# Mutating a minibinder against an Exiguobacterium helix-turn-helix protein

The binder covers a mostly helical surface on a sigma factor-like helix-turn-helix DNA-binding protein from an unclassified Exiguobacterium. Leucine, isoleucine, valine and alanine make much of this surface nonpolar, with charged and amide side chains set among them.

Target sequence, possibly one domain of the protein: MSRLSTLITLDTQKAVKRLLNEIPKLRQMAGDGDIDATTLMLDINRVLVNAKLTERQRQVIDLRYVGGLTLADVGAALDVAPQVAHINEGRALNALVREFKRMTEDGDHSFVAHGKDVDA

Starting binder, 72 residues: DKLKKAALKLLDRMEKVVKKADDENSKELEGIIEEAKKEISSGSKKYFKIVDEVYNIALKKLGKKWLELFII

The predicted pose of the binder on its target:
Amino acid sequence: MSRLSTLITLDTQKAVKRLLNEIPKLRQMAGDGDIDATTLMLDINRVLVNAKLTERQRQVIDLRYVGGLTLADVGAALDVAPQVAHINEGRALNALVREFKRMTEDGDHSFVAHGKDVDA
Amino acid sequence: DKLKKAALKLLDRMEKVVKKADDENSKELEGIIEEAKKEISSGSKKYFKIVDEVYNIALKKLGKKWLELFII
């Protein structure tokens, strides 16, 4: 039913946020032997490494998406205002968007093709 | 205390990754993670500083293996 909506590429912050929020489900699917989930997880991991997030950007991503904190709580953890945490999340997401785009342009299409497949 | 819980979740994730790596450094890293958990349990409020130190030690000792396993 909603497979057509998954044709959206990973070229916006919103798309990347959705992907990051799906990681626990993808991790479980990969652990259960789902090859597509395994491939996607490896590609996501490459993007996270290659984006070369600053220390602050990585900290915000870890606290948000592994730690499960709100941006206000991330601010408290990093001793900054919630608005500063929000800005750094945006910068981290932009770095991820740029890396997804770069890998697409360079012909590294495997994980982006999952979001672009029209077989739905 | 949400901050304490988040720090412990990150340390638990790191511990799972270290065990999965099954590296000759894994036993030492498990000990370092256990000490970090004890420091937090003893009332240290430097939760994120402690987590970040452990992350960087694990990255230094496991290198590429850490990156391939931990982030996801």

All structures and effects on binding here are computational predictions, and none is measured.

At the start, binder helix 1 lies against target residues that include Val66, Gly67, Leu69 and Asp73. Helix 3 meets target Arg58, Gln59 and Leu63, while helix 4 and the C-terminal tail reach target Ile23, Arg27, Asn45 and Leu48. Each trial mutates the best design so far, called the reference, and is compared with it.

## Trial 1: F70Y

The model says F70Y strengthens the interface. In the binder's tail, Phe70 only grazes target Asp62, whereas Tyr70 rests against it and forms a hydrogen bond. The added hydroxyl probably gives the carboxylate a partner that a bare ring cannot. Binder Ile71 also gains contact with target Asn45, and F70Y is carried forward.

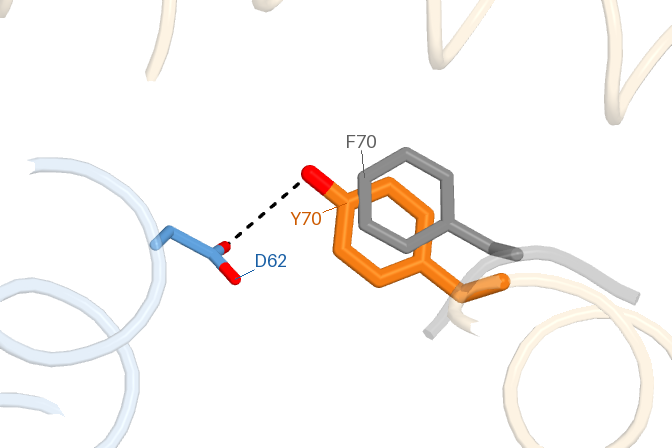
F70Y beside target Asp62, with the old side chain gray, the new one orange and the target blue. Only one of the repeated predictions is pictured each time, with dashes for its possible hydrogen bonds; some don't hold up in repeat predictions, and the text doesn't count them.

## Trial 2: A6I/F48H/L67S

With A6I/F48H/L67S, predicted binding deteriorates sharply. The variant cannot be placed reliably, and the reference stays. There, binder Ala6 in helix 1 sits against target Gly67 and Leu69, binder Phe48 in helix 3 meets target Leu63, and binder Leu67 in helix 4 skims target Asn45 and Val49. A branched isoleucine might crowd the alanine's site, but no mutation is isolated.

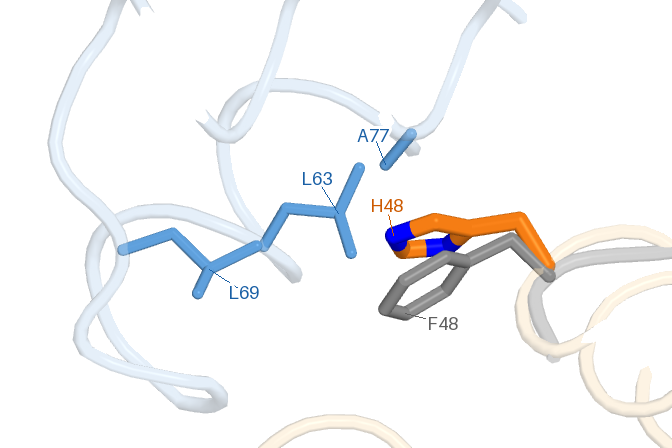
F48H, laid onto the reference pose, with target Leu63, Leu69 and Ala77.

## Trial 3: L3M/F48S/I72Y

The L3M/F48S/I72Y variant is expected to bind far more weakly than the reference. It has no trustworthy pose and is dropped. Separate parts of the interface change at once: binder Leu3 against target Leu69, Asp73 and Ala77, binder Phe48 against target Leu63, and the binder's terminal Ile72, whose backbone hydrogen-bonds to target Arg27. Any of them could be responsible.

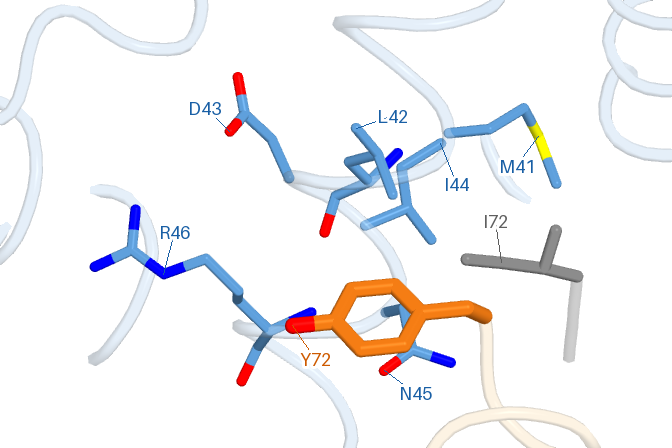
I72Y, laid onto the reference pose, near target Met41, Ile44 and Asn45.

## Trial 4: Y55G/E68R/I71L

Following Y55G/E68R/I71L, computed binding is greatly reduced. In the reference, which stands, binder Tyr55 leans on target Arg58, the backbone of binder Glu68 bonds to target Asn45, and binder Ile71 contacts target Ile23, Arg27 and Asn45. The variant's placement is uncertain. Glycine removes the ring and may loosen helix 3, though its share of the loss is unknown.

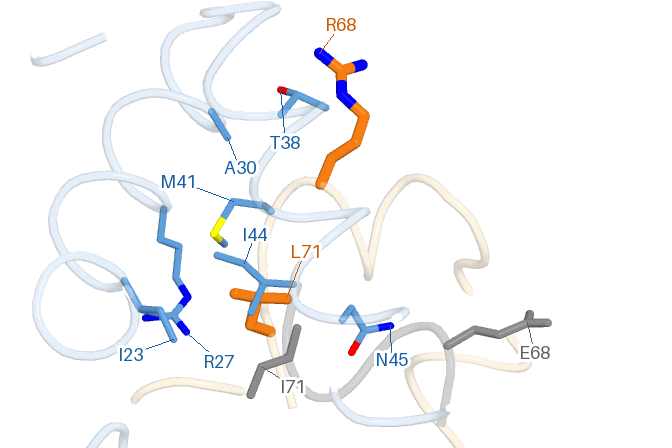
I71L and E68R with target residues including Ile23, Arg27, Met41 and Asn45.

## Trial 5: R13W/Y55P/I72Q

The R13W/Y55P/I72Q variant is modelled as a much weaker binder. No dependable pose emerges, and it is set aside. The mutations replace binder Arg13, Tyr55 and Ile72, which meet target Arg27, Arg58 and Arg27 respectively. Proline lacks the backbone NH that a helix uses for hydrogen bonding, so a distorted helix 3 is one possible cause.

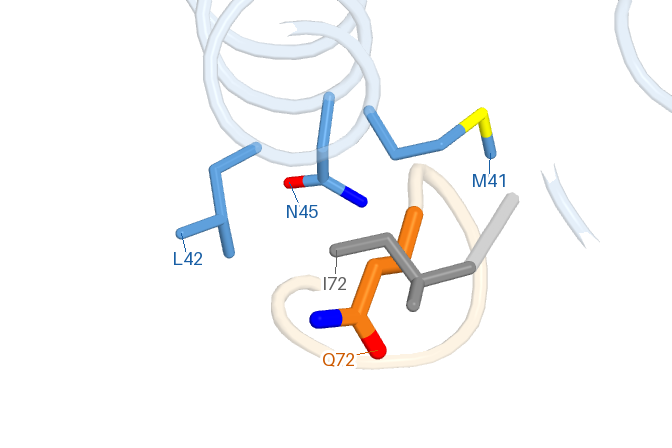
I72Q, laid onto the reference pose, with target Met41, Leu42 and Asn45.

## Trial 6: D52G

The model says D52G weakens the interface. Binder Asp52 in helix 3 forms a salt bridge with target Arg58 and a hydrogen bond with target Gln59, while Gly52 merely brushes target Ala77. The binder shifts, and despite new contacts elsewhere, helix 1 loses packing against target Gly67, Leu69 and Asp73. The aspartate seems to help position the binder, even with the like charge of target Glu55 nearby. The reference is unchanged.

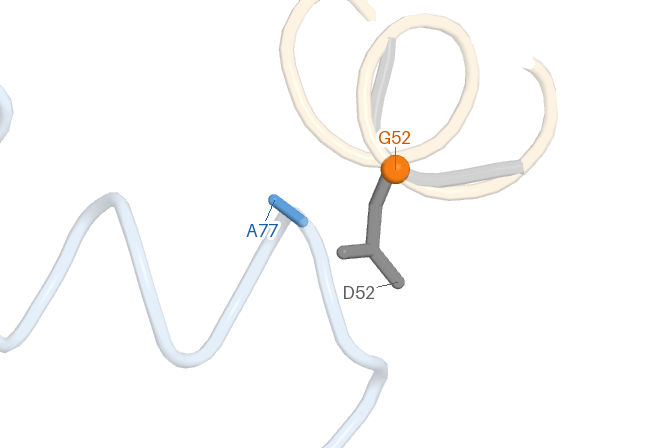
D52G near target Ala77, with the old binder laid onto the new pose.

## Trial 7: L69F

With L69F, predicted binding holds about steady. Binder residue 69, in helix 4, makes only glancing contact with target Asn45 as either leucine or phenylalanine. The larger ring apparently finds nothing more to engage, and the mutation is not kept.

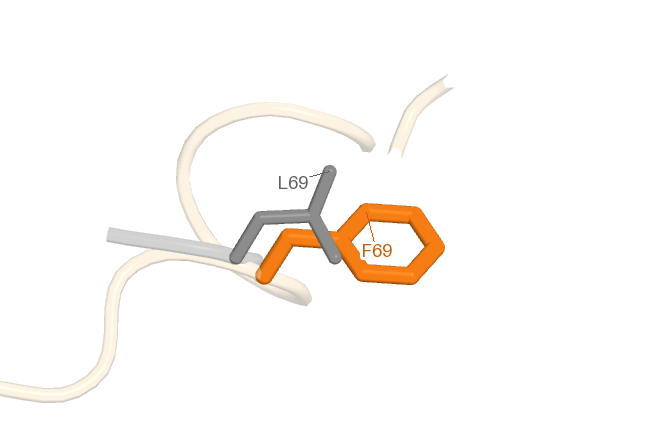
L69F on the binder, with no target residue close enough to draw.

## Trial 8: F48N

The F48N variant is expected to bind more strongly than the reference. Binder Phe48 presses on target Leu63, but Asn48 only lightly touches target Gln59, Leu63, Ala77 and Leu78. The gains appear elsewhere: binder Leu10 now meets target Leu63, and binder Asp52 settles against target Gln59. Removing the bulky ring may let these residues seat better. F48N joins the reference.

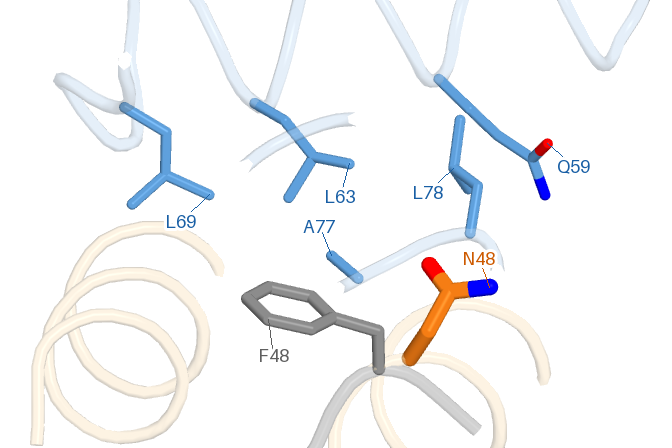
F48N among target Gln59, Leu63, Leu69, Ala77 and Leu78.

## Trial 9: D52N/Y55K/I72L

Following D52N/Y55K/I72L, computed binding is enhanced. Binder Asn52 keeps the hydrogen bond to target Gln59, shedding both the salt bridge to target Arg58 and the like-charge pairing with target Glu55. Binder Lys55 trades the tyrosine's packing against target Arg58 for a salt bridge with target Asp62.

Binder Leu72 retains the backbone bond to target Arg27 and nestles among target Leu20, Ile23, Ile61, Asp62 and Val66, a largely nonpolar patch. Binder Tyr70 also picks up target Arg58. Charge pairing and hydrophobic burial may both help, and all three mutations are carried forward.

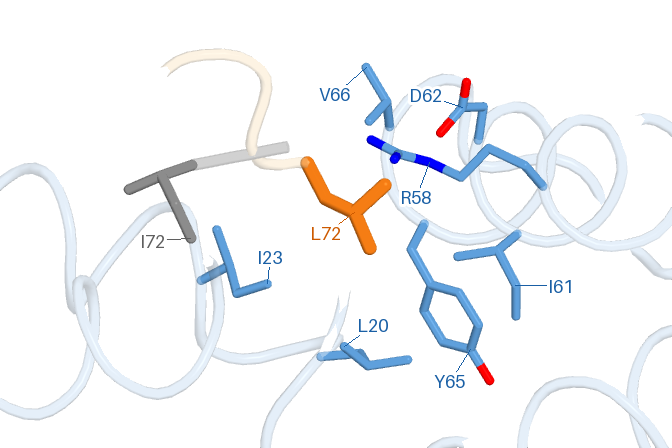
I72L near target Leu20, Ile23, Ile61 and Val66, with the old binder laid onto the new pose.

## Trial 10: N48L/E68N/L69F

The N48L/E68N/L69F variant is modelled as a weaker binder. Binder Leu48 gains packing against target Leu63 and Ala77, but binder Leu10 loses target Leu63, and binder Leu3 loses target Leu69 and Asp73. Binder positions 68 and 69 meet target Asn45 as before. A large hydrophobic residue at binder position 48 may compete with helix 1, as phenylalanine seemed to, though the other mutations could contribute. None is kept.

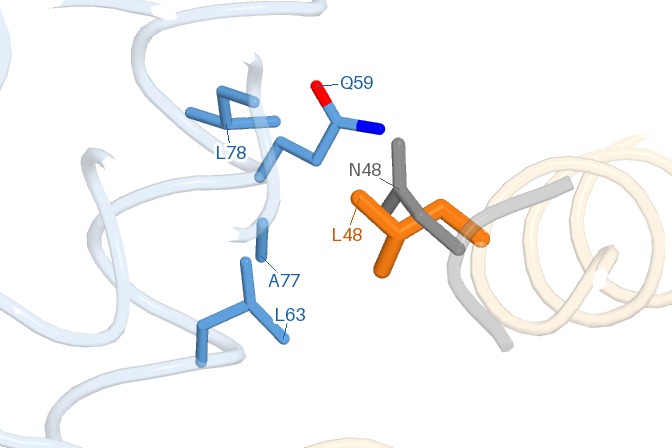
N48L with target Gln59, Leu63, Ala77 and Leu78.

## Trial 11: L72F

The model says L72F greatly weakens the interface. Binder Phe72 keeps the backbone bond to target Arg27 and most of the leucine's neighbours, losing target Asp62 while adding target Leu48 and Tyr65. These contacts do not explain so large a drop. The rigid ring may fit the patch less well than an aliphatic group. The reference keeps Leu72.

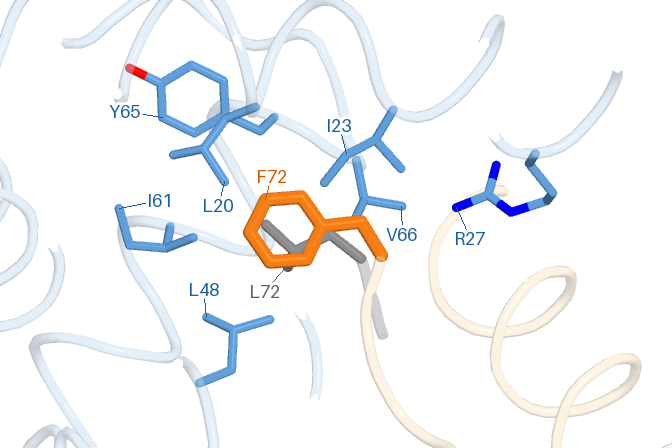
L72F among target residues including Leu20, Ile23, Leu48, Ile61 and Tyr65.

## Trial 12: L72N

With L72N, predicted binding falls steeply. The binder no longer has a reliable placement, and the mutation is discarded. Asparagine is close to leucine in size, so polarity is the likely problem: burying an amide among target Leu20, Ile23, Ile61 and Val66 would cost hydrogen bonds to water with little in return.

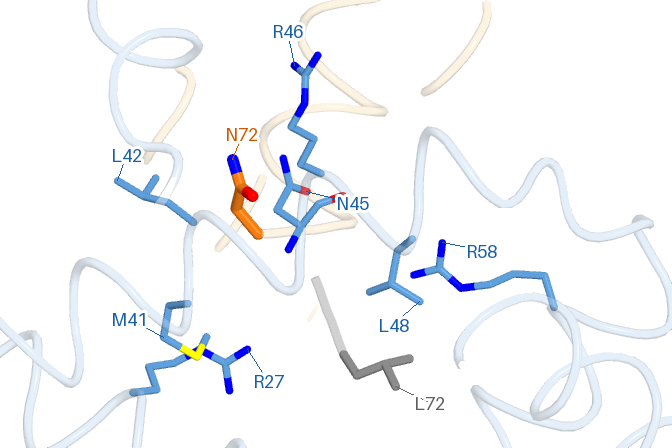
L72N, laid onto the reference pose, near target Arg27, Met41, Asn45 and Leu48.

## Trial 13: S42K/E68N/L69F

The S42K/E68N/L69F variant is expected to bind more weakly. Binder position 42, in helix 2, has no lasting target contact before or after. Binder positions 68 and 69 keep their contacts with target Asn45, and binder Leu67 even adds a backbone bond to it, so the contacts leave the loss unexplained. E68N/L69F also appears in trial 10, which makes the pair suspect without isolating it. The reference stays.

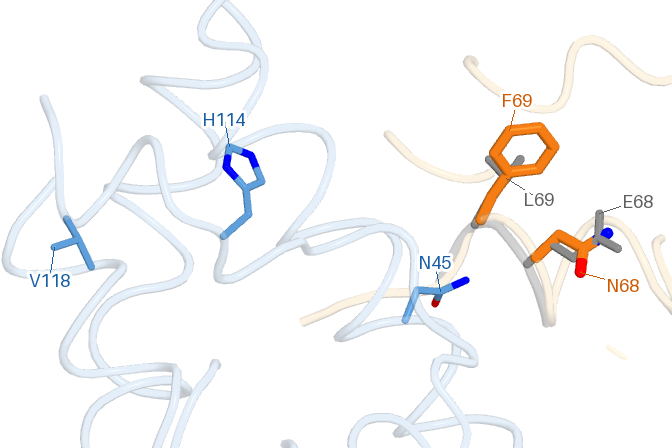
E68N and L69F with target Asn45, His114 and Val118.

## Trial 14: L3I/E68R/L72P

Following L3I/E68R/L72P, computed binding improves. Binder Ile3 keeps target Ala77 and exchanges target Leu69 and Asp73 for Ala76. Binder Arg68 preserves the backbone bond to target Asn45. Binder Pro72 gives up the leucine's nonpolar contacts for target Leu48, still bonding to target Arg27.

The backbones of binder Leu67 and Tyr70 now also bond to target Asn45, as Tyr70 leaves target Arg58. Proline may favor a tail shape that suits this network, but the credit cannot be divided. All three mutations enter the reference.

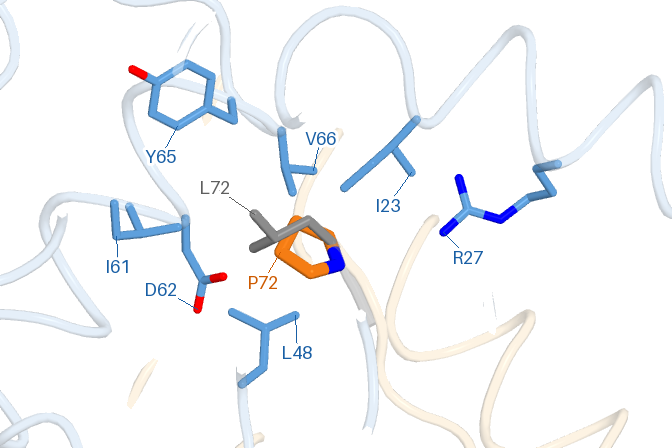
L72P with target residues including Ile23, Arg27, Leu48 and Ile61.

## Trial 15: N52S/K55D/Y70K

The N52S/K55D/Y70K variant is modelled as a far weaker binder. In the reference, binder Asn52 rests on target Gln59, while binder Lys55 and Tyr70 hold target Asp62. The variant moves: its Ser52 grazes target Asn45, and its Asp55 and Lys70 form salt bridges with target Arg46 and Asp117 respectively. Tail contacts with target Asn45 and Leu48 are lost. Replacing both polar partners of target Asp62, one with a like charge, plausibly drives the shift. The variant is dropped.

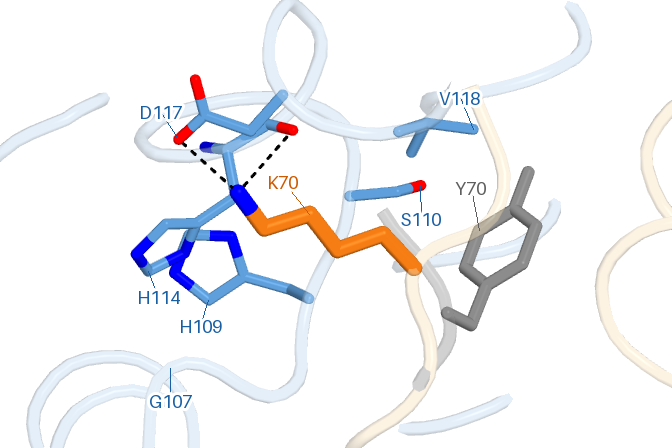
Y70K near target His114, Asp117 and Val118, with the old binder laid onto the new pose.

## Trial 16: A6S/R13W/L67M

The model says A6S/R13W/L67M weakens the interface severely. Binder Ser6 keeps the alanine's contacts. Binder Trp13 stays on target Val66 but swaps target Arg27 for Asp62. Binder Met67 reaches target Val49, and both it and binder Tyr70 lose their backbone bonds to target Asn45. The thinner hydrogen-bond network may outweigh the added packing, and the reference stands.

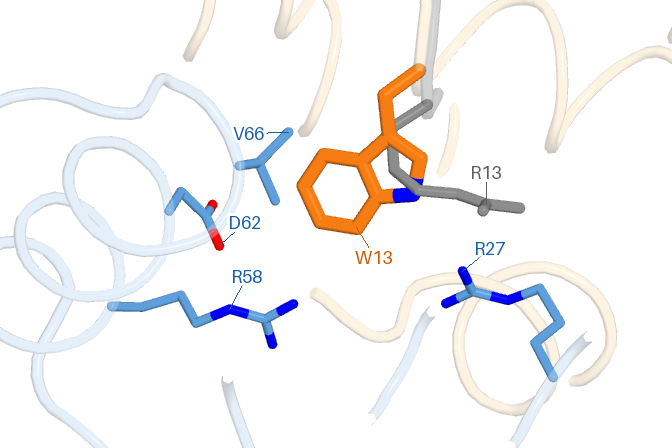
R13W with target Arg27, Arg58, Asp62 and Val66.

## Trial 17: I3F/R13W/N52V

With I3F/R13W/N52V, predicted binding drops far below the reference. Binder Phe3 adds target Asp73, binder Trp13 keeps target Arg27 and Val66, and binder Val52 scarcely reaches target Gln59. The backbone of binder Tyr70 again switches from target Asn45 to Arg58. R13W is shared with the previous trial and may be involved, but it is not tested alone. Nothing is carried forward.

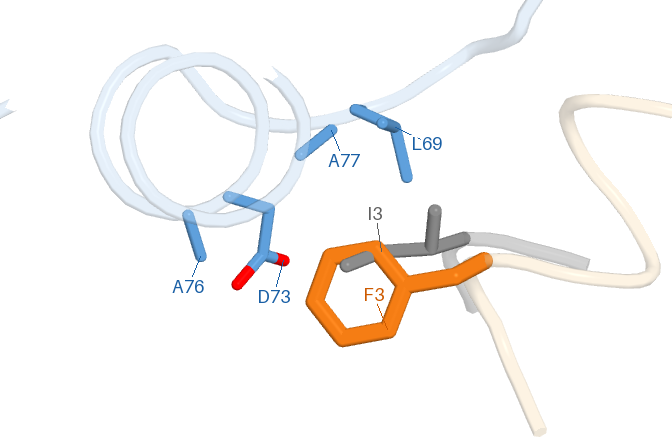
I3F with target Leu69, Asp73, Ala76 and Ala77.

## Trial 18: R13Q

The R13Q variant is expected to bind much more weakly. Binder Arg13 lies against target Arg27 and Val66, while Gln13 retains only Val66. Binder Tyr70 once more moves its backbone bond from target Asn45 to Arg58. Neighbouring arginines look repulsive, but their flat guanidinium groups can associate, and here the contact may steady target Arg27 where it holds the binder's tail. Arg13 stays.

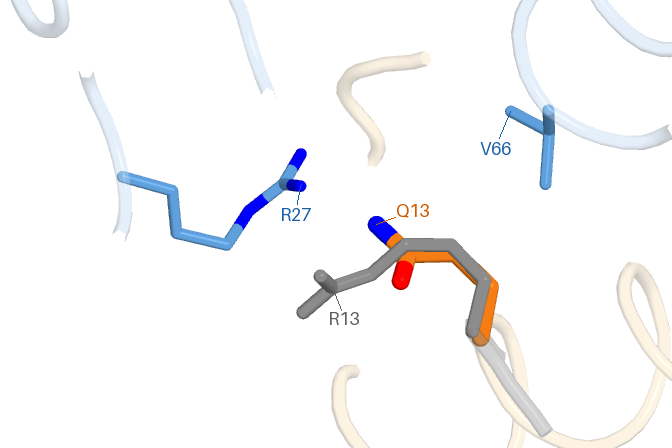
R13Q with target Arg27 and Val66.

## The final design

The best design comes from trial 14 and carries L3I/F48N/D52N/Y55K/E68R/F70Y/I72P. It is predicted to bind far better than the start, with a confidently modelled interface.

Final sequence: DKIKKAALKLLDRMEKVVKKADDENSKELEGIIEEAKKEISSGSKKYNKIVNEVKNIALKKLGKKWLRLYIP

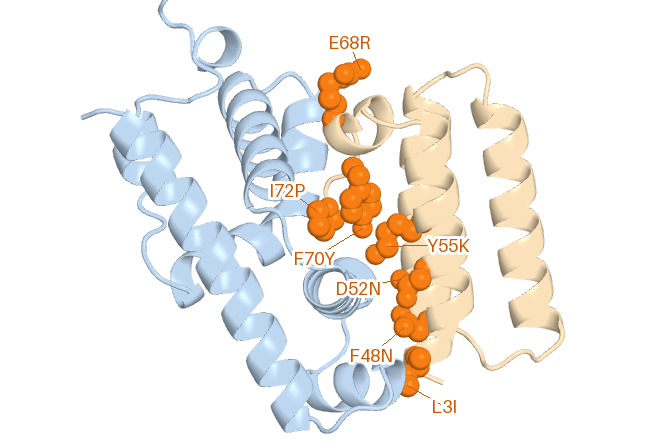
The final complex, with the target pale blue, the binder pale orange and side chains that differ from the start as orange spheres.

## What this target wants from a binder

On binder helix 1, the predictions favor arginine at position 13, despite the like charge of target Arg27. Aliphatic residues at binder positions 3, 6 and 10 cover target Leu63, Val66, Leu69 and Ala77, though none is varied alone. On helix 3, they favor asparagine over a bulky hydrophobic residue at 48, and a polar side chain at 52 that reaches target Gln59. Target Asp62 is best served by binder Tyr70 and, on less direct evidence, Lys55.

At the binder's C-terminus, the predictions favor backbone bonds from positions 67, 68 and 70 to target Asn45, and from 71 and 72 to target Arg27. Binder position 72 suits a nonpolar, nonaromatic residue such as proline or leucine.

Single mutations argue against glutamine at binder position 13, glycine at 52, and phenylalanine or asparagine at 72. Combined mutations also cast doubt on tryptophan at 13 and on glycine, proline or aspartate at 55. Extra packing at one position does not by itself improve predicted binding, so each mutation is best judged alongside the contacts it displaces.